# Nanobody design against a JAB1/MPN/MOV34 domain protein

The target is a JAB1/MPN/MOV34 metalloenzyme domain-containing protein from Gemmatimonadota.

Target sequence: MIIDRTVLDEIRRAVETQYPNEGCGLLVGEVGGGVRVAHQLAMTNRRIGDGAKAKRYWIAPEDFRAASHAVAAAGLEIVGVYHSHPDAPACPSSYDREHAWPWYRYLIVSVADGTASDVRAWQLRDDRSGFIEHAVRIEN

Starting nanobody (VHH), numbered sequentially along the chain: QVQLVESGGGLVQVGGSLRLSCVVSGSTLSLYFIGWYRQAPGKRREMVADIDLGGDANYAGSVKGRFTISRDNAKKTSYLQMNNVKPEDTGVYYCRLLLVRPYWGQGTQVTVSS

Backbone model:
């Protein structure tokens, strides 16, 4: 997965702002021989339940539909989702596995004590048997 | 793995009707949102309508009241009913699943004649 440095910095700031809650958003870009991320769209975490946003995220279907239209109008594609793990590793949880879609890139940002740190990219296998990790290649 | 095949396009007179079909085959994991798009010559591809698993639909302003999207989940098929068609409805119509690997097939041509 290739990502512009300015976009990654935007993602870091967005998820830090949501700490201690999980921040989330969409990865937007192009598909060719691989996935290129050129934009991000921060999304509202609408997870319901006391303290649930600190442990899980949920993007409402309506918000996703609206973003899909804007992305298509720009001639781009939604290529993945990002979310943060407050005070936890940048590794997929069992919840992430149960709710992930195949093919999409899942960028997980660890936010240690309010500061974005480790950033790792994951893809759920088509049979949902597990995640594979993708290198995050940053371009200036 | 997932394939979408659009059909039902053709020549239709202004004010006429046409029904498009989109059949999904392969893995069914991401049938949550089905979207219809169109592209006229020299223009960017635009959203026409989408529909969620429960049948809740959105429409572009230019087609509201004239087009109806529906789906048959058992047949893995979406339909776009086009009524009272106008010359600006001319183009290639595509369907997509919104939660799968993005690709664009051949689509189905709709030509509105006066």
């Amino acid at each position: 997965m290739i990502i512009d440095r300015t976009v990654l910095d935007e993602i870091r700031r967005a998820v830090e702002t949501q700490y201690p809650n999980e921040g989330c958003g969409l990865l937007v870009g192009e598909v060719g021989g691989g996935v290129r991320v050129a934009h991000q769209l921060a999304m509202t975490n609408r997870r319901i339940g006391d303290g649930a946003k600190a442990k899980r995220y949920w993007i409402a279907p309506e918000d996703f539909r609206a973003a899909s239209h804007a992305v298509a109008a720009a001639g781009l594609e939604i290529v993945g989702v990002y979310h943060s793990h407050p005070d936890a590793p940048a590794c997929p949880s069992s919840y992430d596995r149960e709710h992930a879609w195949p093919w999409y890139r899942y960028l997980i940002v660890s936010v240690a004590d309010g500061t974005a740190s480790d950033v790792r990219a994951w893809q759920l296998r088509d049979d949902r048997s597990g995640f594979i990790e993708h290198a995050v290649r940053i371009e200036n | 793995q997932v394939q979408l095949v659009e059909s039902g396009g053709g020549l239709v007179q202004v004010g006429g009707s046409l029904r498009l079909s989109c059949v999904v085959s392969g893995s069914t994991l991401s049938l949550y949102f089905i979207g219809w798009y169109r592209q006229a010559p020299g223009k960017r591809r635009e959203m026409v309508a989408d529909i969620d698993l429960g049948g809740d639909a959105n429409y572009a302003g230019s087609v509201k009241g004239r087009f109806t999207i529906s789906r048959d989940n058992a047949k893995k098929t979406s339909y776009l009913q086009m009524n009272n068609v106008k010359p600006e409805d001319t183009g290639v119509y595509y369907c997509r699943l919104l939660l799968v690997r993005p690709y664009w097939g051949q689509g189905t041509q709709v030509t509105v004649s006066s």

All structures and binding changes here are computational predictions, and none has been checked by experiment.

## Across the binder's CDR loops

The first step, F33Y/L98S/L99I in CDR1 and CDR3, scores below the starting nanobody. The swaps add a hydroxyl to an aromatic ring, make one leucine small and polar, and turn the next into its beta-branched isomer. Neither sequence settles reliably on the target, so contacts cannot explain the drop.

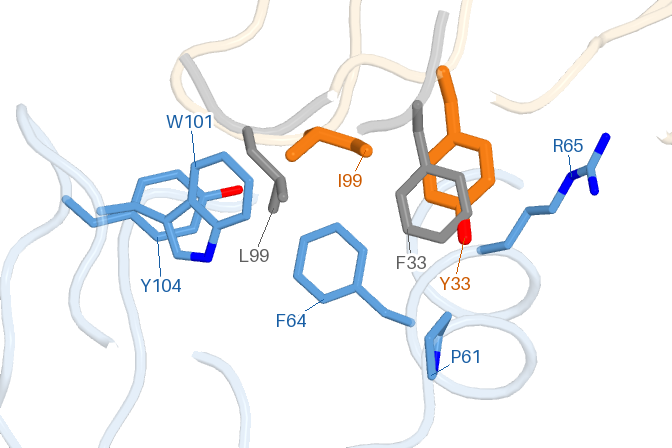
Binder swaps L99I and F33Y near target P61, F64, R65, W101 and Y104, with old side chains gray, new ones orange and target residues blue. Dashes in these pictures mark polar contacts in a single prediction; the text follows the consensus of the predictions, so the two can differ.

With D56W in CDR2 and L99Y/R101V in CDR3, predicted affinity is lower. Together they remove two charges and add two large rings, but the extra hydrophobic surface yields no dependable binding mode. The starting design remains the parent sequence, the best so far and the one each step builds on.

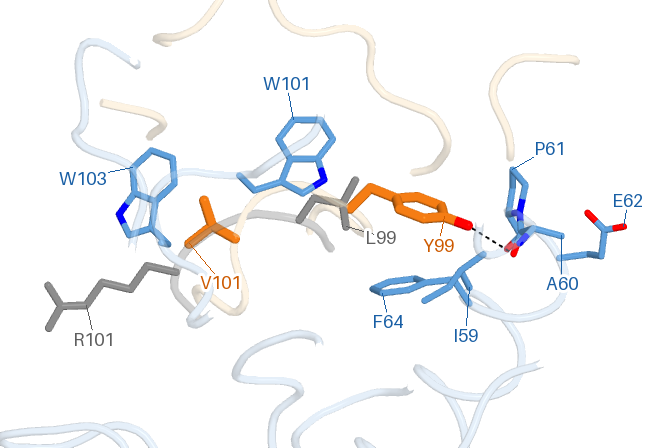
Binder swaps L99Y and R101V, with target P61, E62, F64, W101 and W103 among the residues drawn.

D50E/I51V/D52G, all in CDR2, is predicted to weaken binding. It lengthens one acid, trims an isoleucine and removes another acid entirely. The nanobody's placement is uncertain before and after, leaving no structural explanation, and the swaps are dropped.

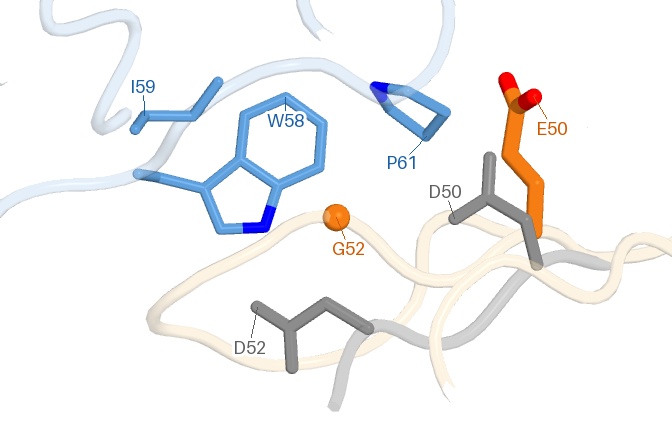
D50E and D52G near target W58, I59 and P61, with the old binder superposed on the new pose.

V100P in CDR3 scores above the starting design and gives a new parent sequence. There is now a credible pose, in which binder P100 rests against W101 in a target loop. Proline restricts the backbone and offers a nonpolar ring that sits well against tryptophan, so it may both shape CDR3 and supply a contact.

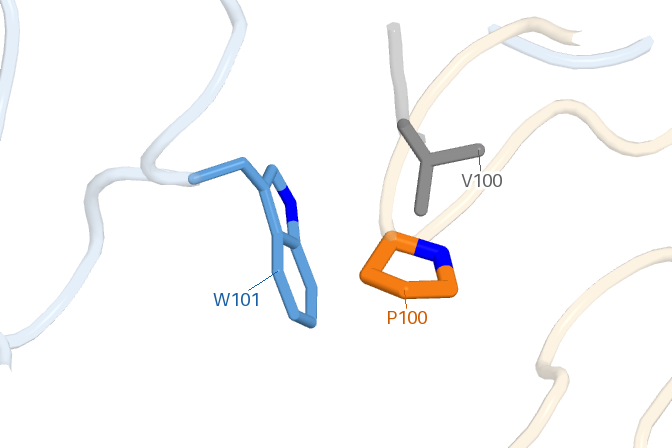
Binder swap V100P beside target W101.

## CDR3 and neighboring positions

Reversing a CDR3 charge with R101E lowers predicted affinity. Binder residue 101 lies against target W103 as either arginine or glutamate, but the framework's W104 loses its contact with target A72. A positive side chain generally suits the electron-rich face of tryptophan better than a negative one, which may be part of the cost. The arginine stays.

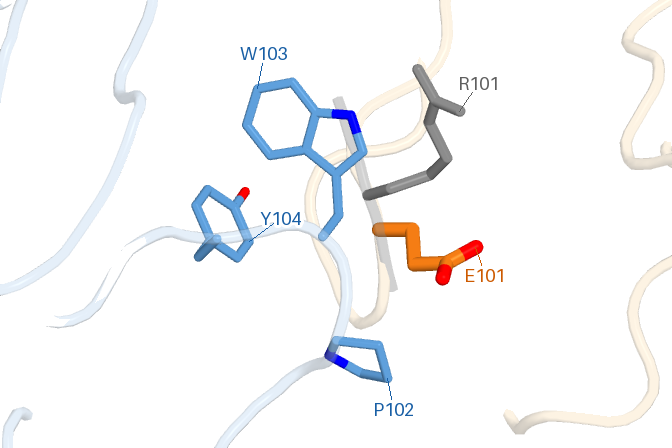
Binder swap R101E with target P102, W103 and Y104.

F33Y, this time alone, leaves predicted affinity about the same. The binder's F33 in CDR1 leans on R65 in a target helix, and tyrosine keeps that contact while also reaching target P61. Either ring seems adequate, and with no gain the parent sequence keeps phenylalanine.

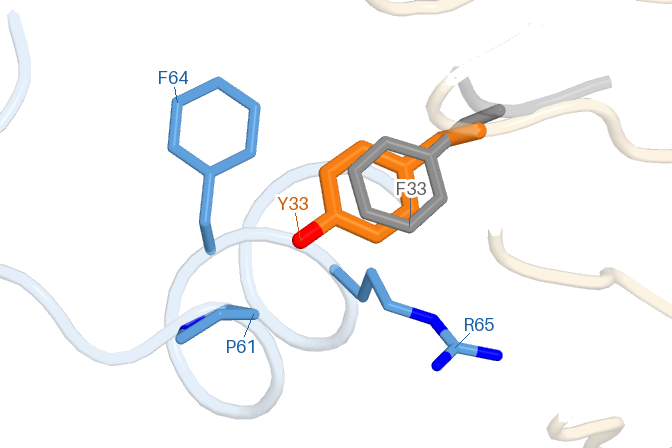
Binder swap F33Y with target P61, F64 and R65.

P102I in CDR3 is predicted to weaken binding sharply. Binder P102 nestles against target W103 and Y104, whereas the isoleucine variant has no reliable pose. Isoleucine is amply hydrophobic, so the loss probably concerns proline's compact shape or its hold on the backbone.

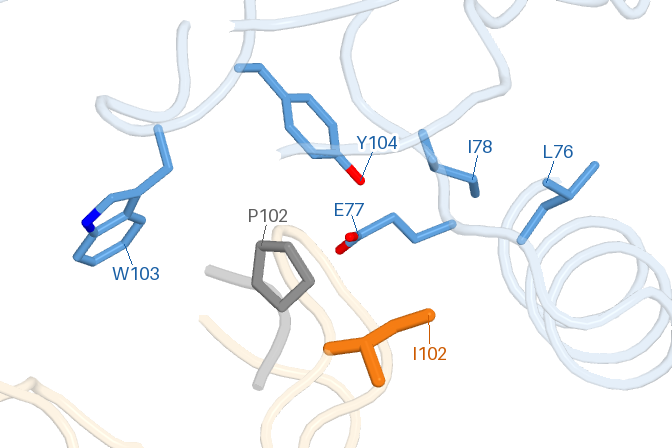
Binder swap P102I with target L76, E77, I78, W103 and Y104.

The smaller P102V also scores far below the parent sequence. Again the arrangement against target W103 and Y104 gives way to an uncertain placement. Valine is close to proline in size, so bulk alone is an unlikely explanation, and the ring itself appears to matter. P102 is retained.

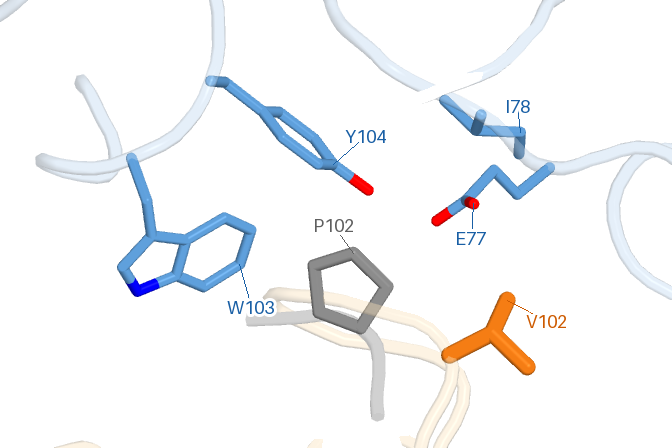
Binder swap P102V with target E77, I78, W103 and Y104.

For L98P in CDR3, the score is essentially level with the parent sequence. Binder L98 touches target F64 and S68 and makes a backbone hydrogen bond to target Y104. Proline gives up the packing but keeps that bond, suggesting that leucine's side chain is dispensable or that added rigidity offsets its loss. The swap is not adopted.

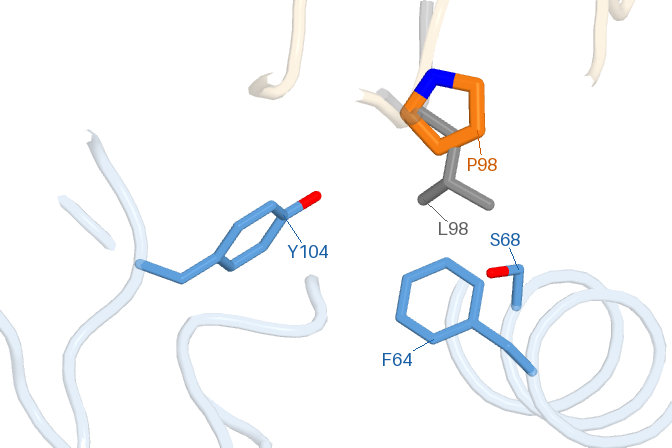
Binder swap L98P with target F64, S68 and Y104.

## CDR2 together with CDR1 and CDR3

Y32L/D52T/P100V, one swap in each CDR, gives a much lower predicted affinity. In the parent sequence, binder Y32 and P100 both contact target W101, while binder D52 forms a salt bridge with target R65. The variant loses an aromatic ring, a charge and the proline, and cannot be placed with confidence. Undoing V100P is a plausible contributor, but the three effects are inseparable here.

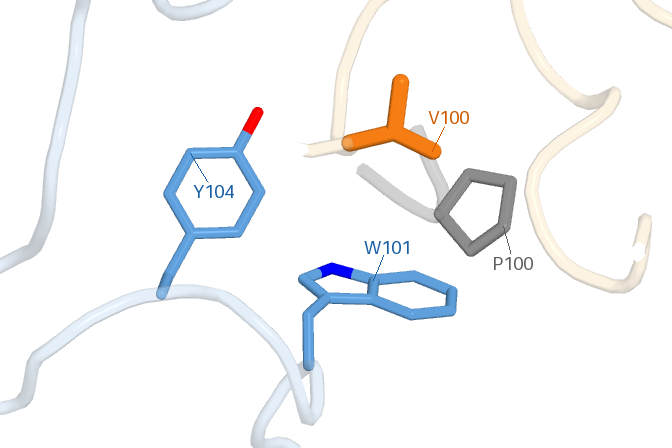
P100V near target W101 and Y104, with the variant superposed on the earlier design's pose.

D52Q/R96V/L99Y likewise falls far below the parent sequence, and no clear pose remains. Beforehand, binder D52 pairs with target R65, and binder R96 in CDR3 pairs with target E77 and hydrogen bonds to the backbone of target S68. Binder L99 sits among target F64, W101 and Y104. Neutral replacements cannot form those salt bridges, and tyrosine may crowd the aromatic cluster, though no one swap can be blamed.

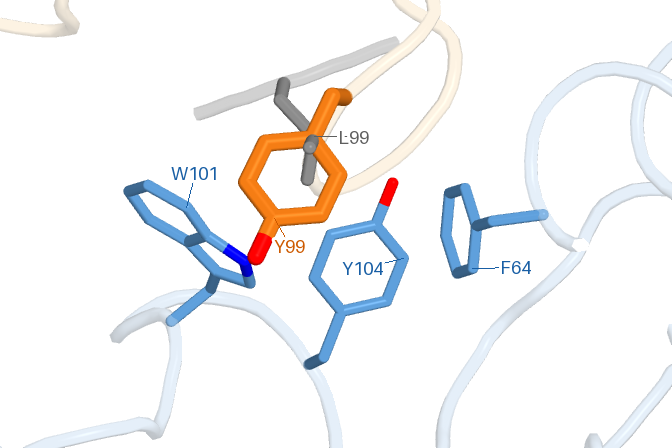
L99Y near target F64, W101 and Y104, with the variant superposed on the earlier design's pose.

D56S/A57I/L98T is predicted to strengthen binding greatly and becomes the parent sequence. In CDR2, S56 keeps the backbone hydrogen bond to target R65 but gives up aspartate's salt bridge with it. Binder I57 just grazes R65, where alanine had no lasting contact. In CDR3, T98 keeps the contact with target F64 and the backbone bond to target Y104, but no longer reaches target S68.

New packing appears elsewhere: binder F33 on target F64, binder D52 on target R65, and binder L53 on target W101. Smaller side chains at 56 and 98 may let the loops seat more closely, although the credit belongs to the three swaps as a set.

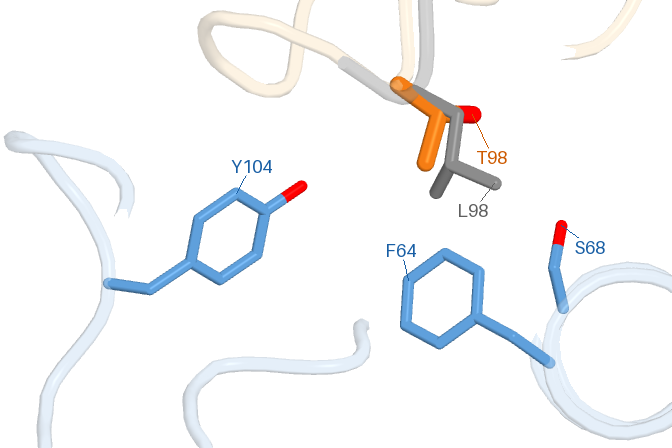
Binder swap L98T with target F64, S68 and Y104.

Predicted affinity drops steeply with S30D/G54L/T98L. Binder positions 30 in CDR1 and 54 in CDR2 make no persistent target contact in either form, while the restored L98 reaches target S68 again. Binder F33 picks up target P61, and binder D50 gains a backbone hydrogen bond to target R65. However, binder D52 and N58 stop packing against R65, and binder L53 leaves target W101. This looks like a less favorable seating of CDR2, and the set is discarded.

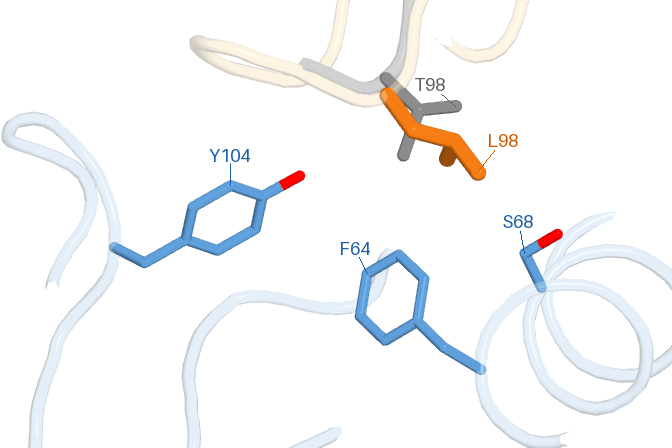
Binder swap T98L with target F64, S68 and Y104.

D52N alone scores far below the parent sequence. Binder D52 lies against target R65 and forms a salt bridge with it, whereas asparagine hydrogen bonds to target E62 instead. Binder L53 loses target W101 and binder N58 loses R65, and a new contact between framework R44 and target A74 does not compensate. Since asparagine is nearly the same shape as aspartate, the negative charge is probably what holds this part of CDR2 in place. D52 stays.

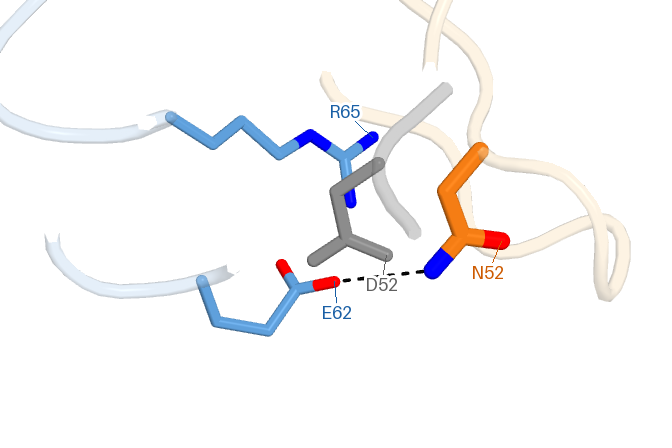
D52N near target E62 and R65, with the old binder superposed on the new pose.

I51Y/L99V/P100T is predicted to weaken binding substantially, and the pose becomes unreliable. Binder I51 only brushes target R65, but binder L99 contacts target W101 and Y104, and binder P100 also meets W101. Shortening the leucine and replacing the proline could undo that fit, or the bulky tyrosine could disturb CDR2. The step cannot distinguish these possibilities.

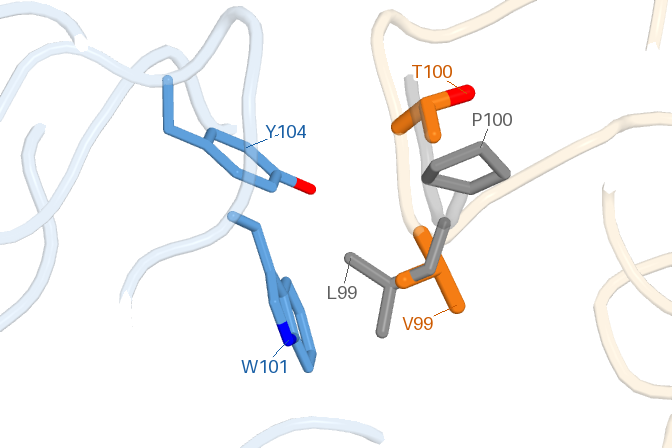
Binder swaps L99V and P100T with target W101 and Y104.

## The edges of CDR2 and CDR1

On its own, G54L makes little difference to predicted affinity and is not carried forward. Glycine has no stable contact, while leucine reaches target P61 and binder S56 gains a hydrogen bond to target R65. Extra contacts evidently need not improve a design. This tolerance also suggests that the drop with S30D/G54L/T98L owes more to S30D, T98L or the combination than to G54L itself.

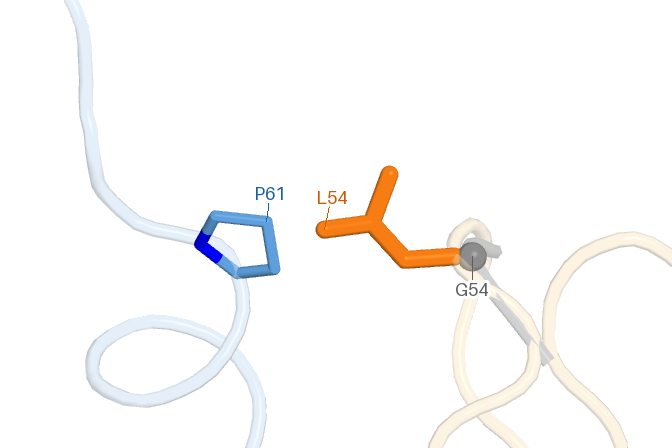
Binder swap G54L beside target P61.

Y32W in CDR1 scores below the parent sequence. Binder Y32 rests on target W101, but tryptophan keeps no consistent contact with the target. The larger ring presumably cannot fit in tyrosine's orientation, so Y32 stays.

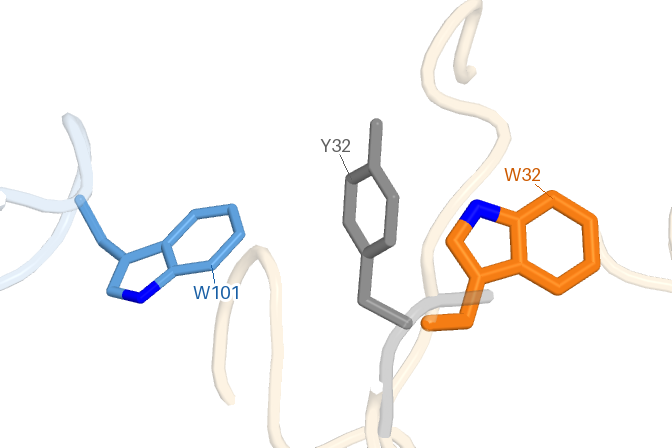
Binder swap Y32W beside target W101.

## The whole interface

The best design overall carries D56S/A57I/L98T/V100P. It scores far above the starting nanobody, and its modelled interface is moderately confident.

Final sequence: QVQLVESGGGLVQVGGSLRLSCVVSGSTLSLYFIGWYRQAPGKRREMVADIDLGGSINYAGSVKGRFTISRDNAKKTSYLQMNNVKPEDTGVYYCRLTLPRPYWGQGTQVTVSS

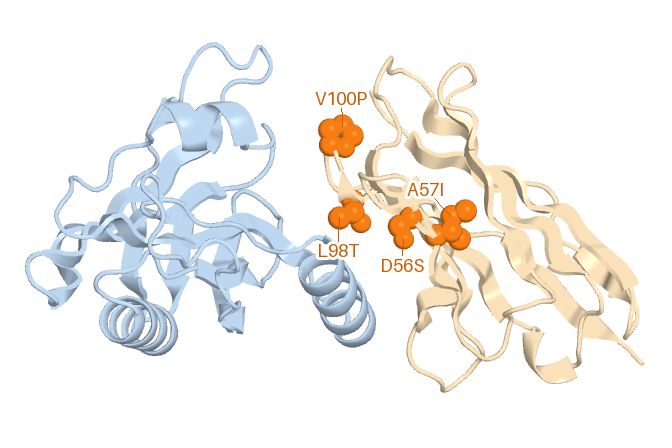
The final complex, with the target pale blue, the binder pale orange and the side chains that differ from the start as orange spheres.

On the target's aromatic loop residues, the predictions favor compact, nonpolar partners and a constrained CDR3. Binder Y32, L53, L99 and P100 gather around target W101, with L99 also meeting target Y104, and binder P102 rests on target W103 and Y104. The prolines at 100 and 102 have the clearest support from single swaps. Binder 101 is better as arginine than glutamate: it lies on target W103 and, in the final model, forms a salt bridge with target D126.

Along the target helix, the predictions favor a negative charge at binder 52 facing target R65. Binder D50 also pairs with R65 and hydrogen bonds to target H69, while F33 covers target F64 and R65, and tyrosine serves about equally when tested there. S56, I57 and T98 are favored as a group, with T98 keeping the backbone bond to target Y104.

The remaining modelled contacts are not tested individually. Binder R96 and W104 engage target E77, binder Y37 and W104 lie against target A72, and binder N58 rests on target R65. Binder M47 meets target H69, and binder R44 hydrogen bonds to the backbone of target A73.

The predictions argue against replacing either CDR3 proline with a branched side chain, neutralizing D52, making binder 101 acidic or enlarging Y32 to tryptophan. Added contact with target P61 brings no predicted benefit, so the favored designs are those that keep CDR2 seated on target R65 and CDR3 fitted to the target's aromatic rings.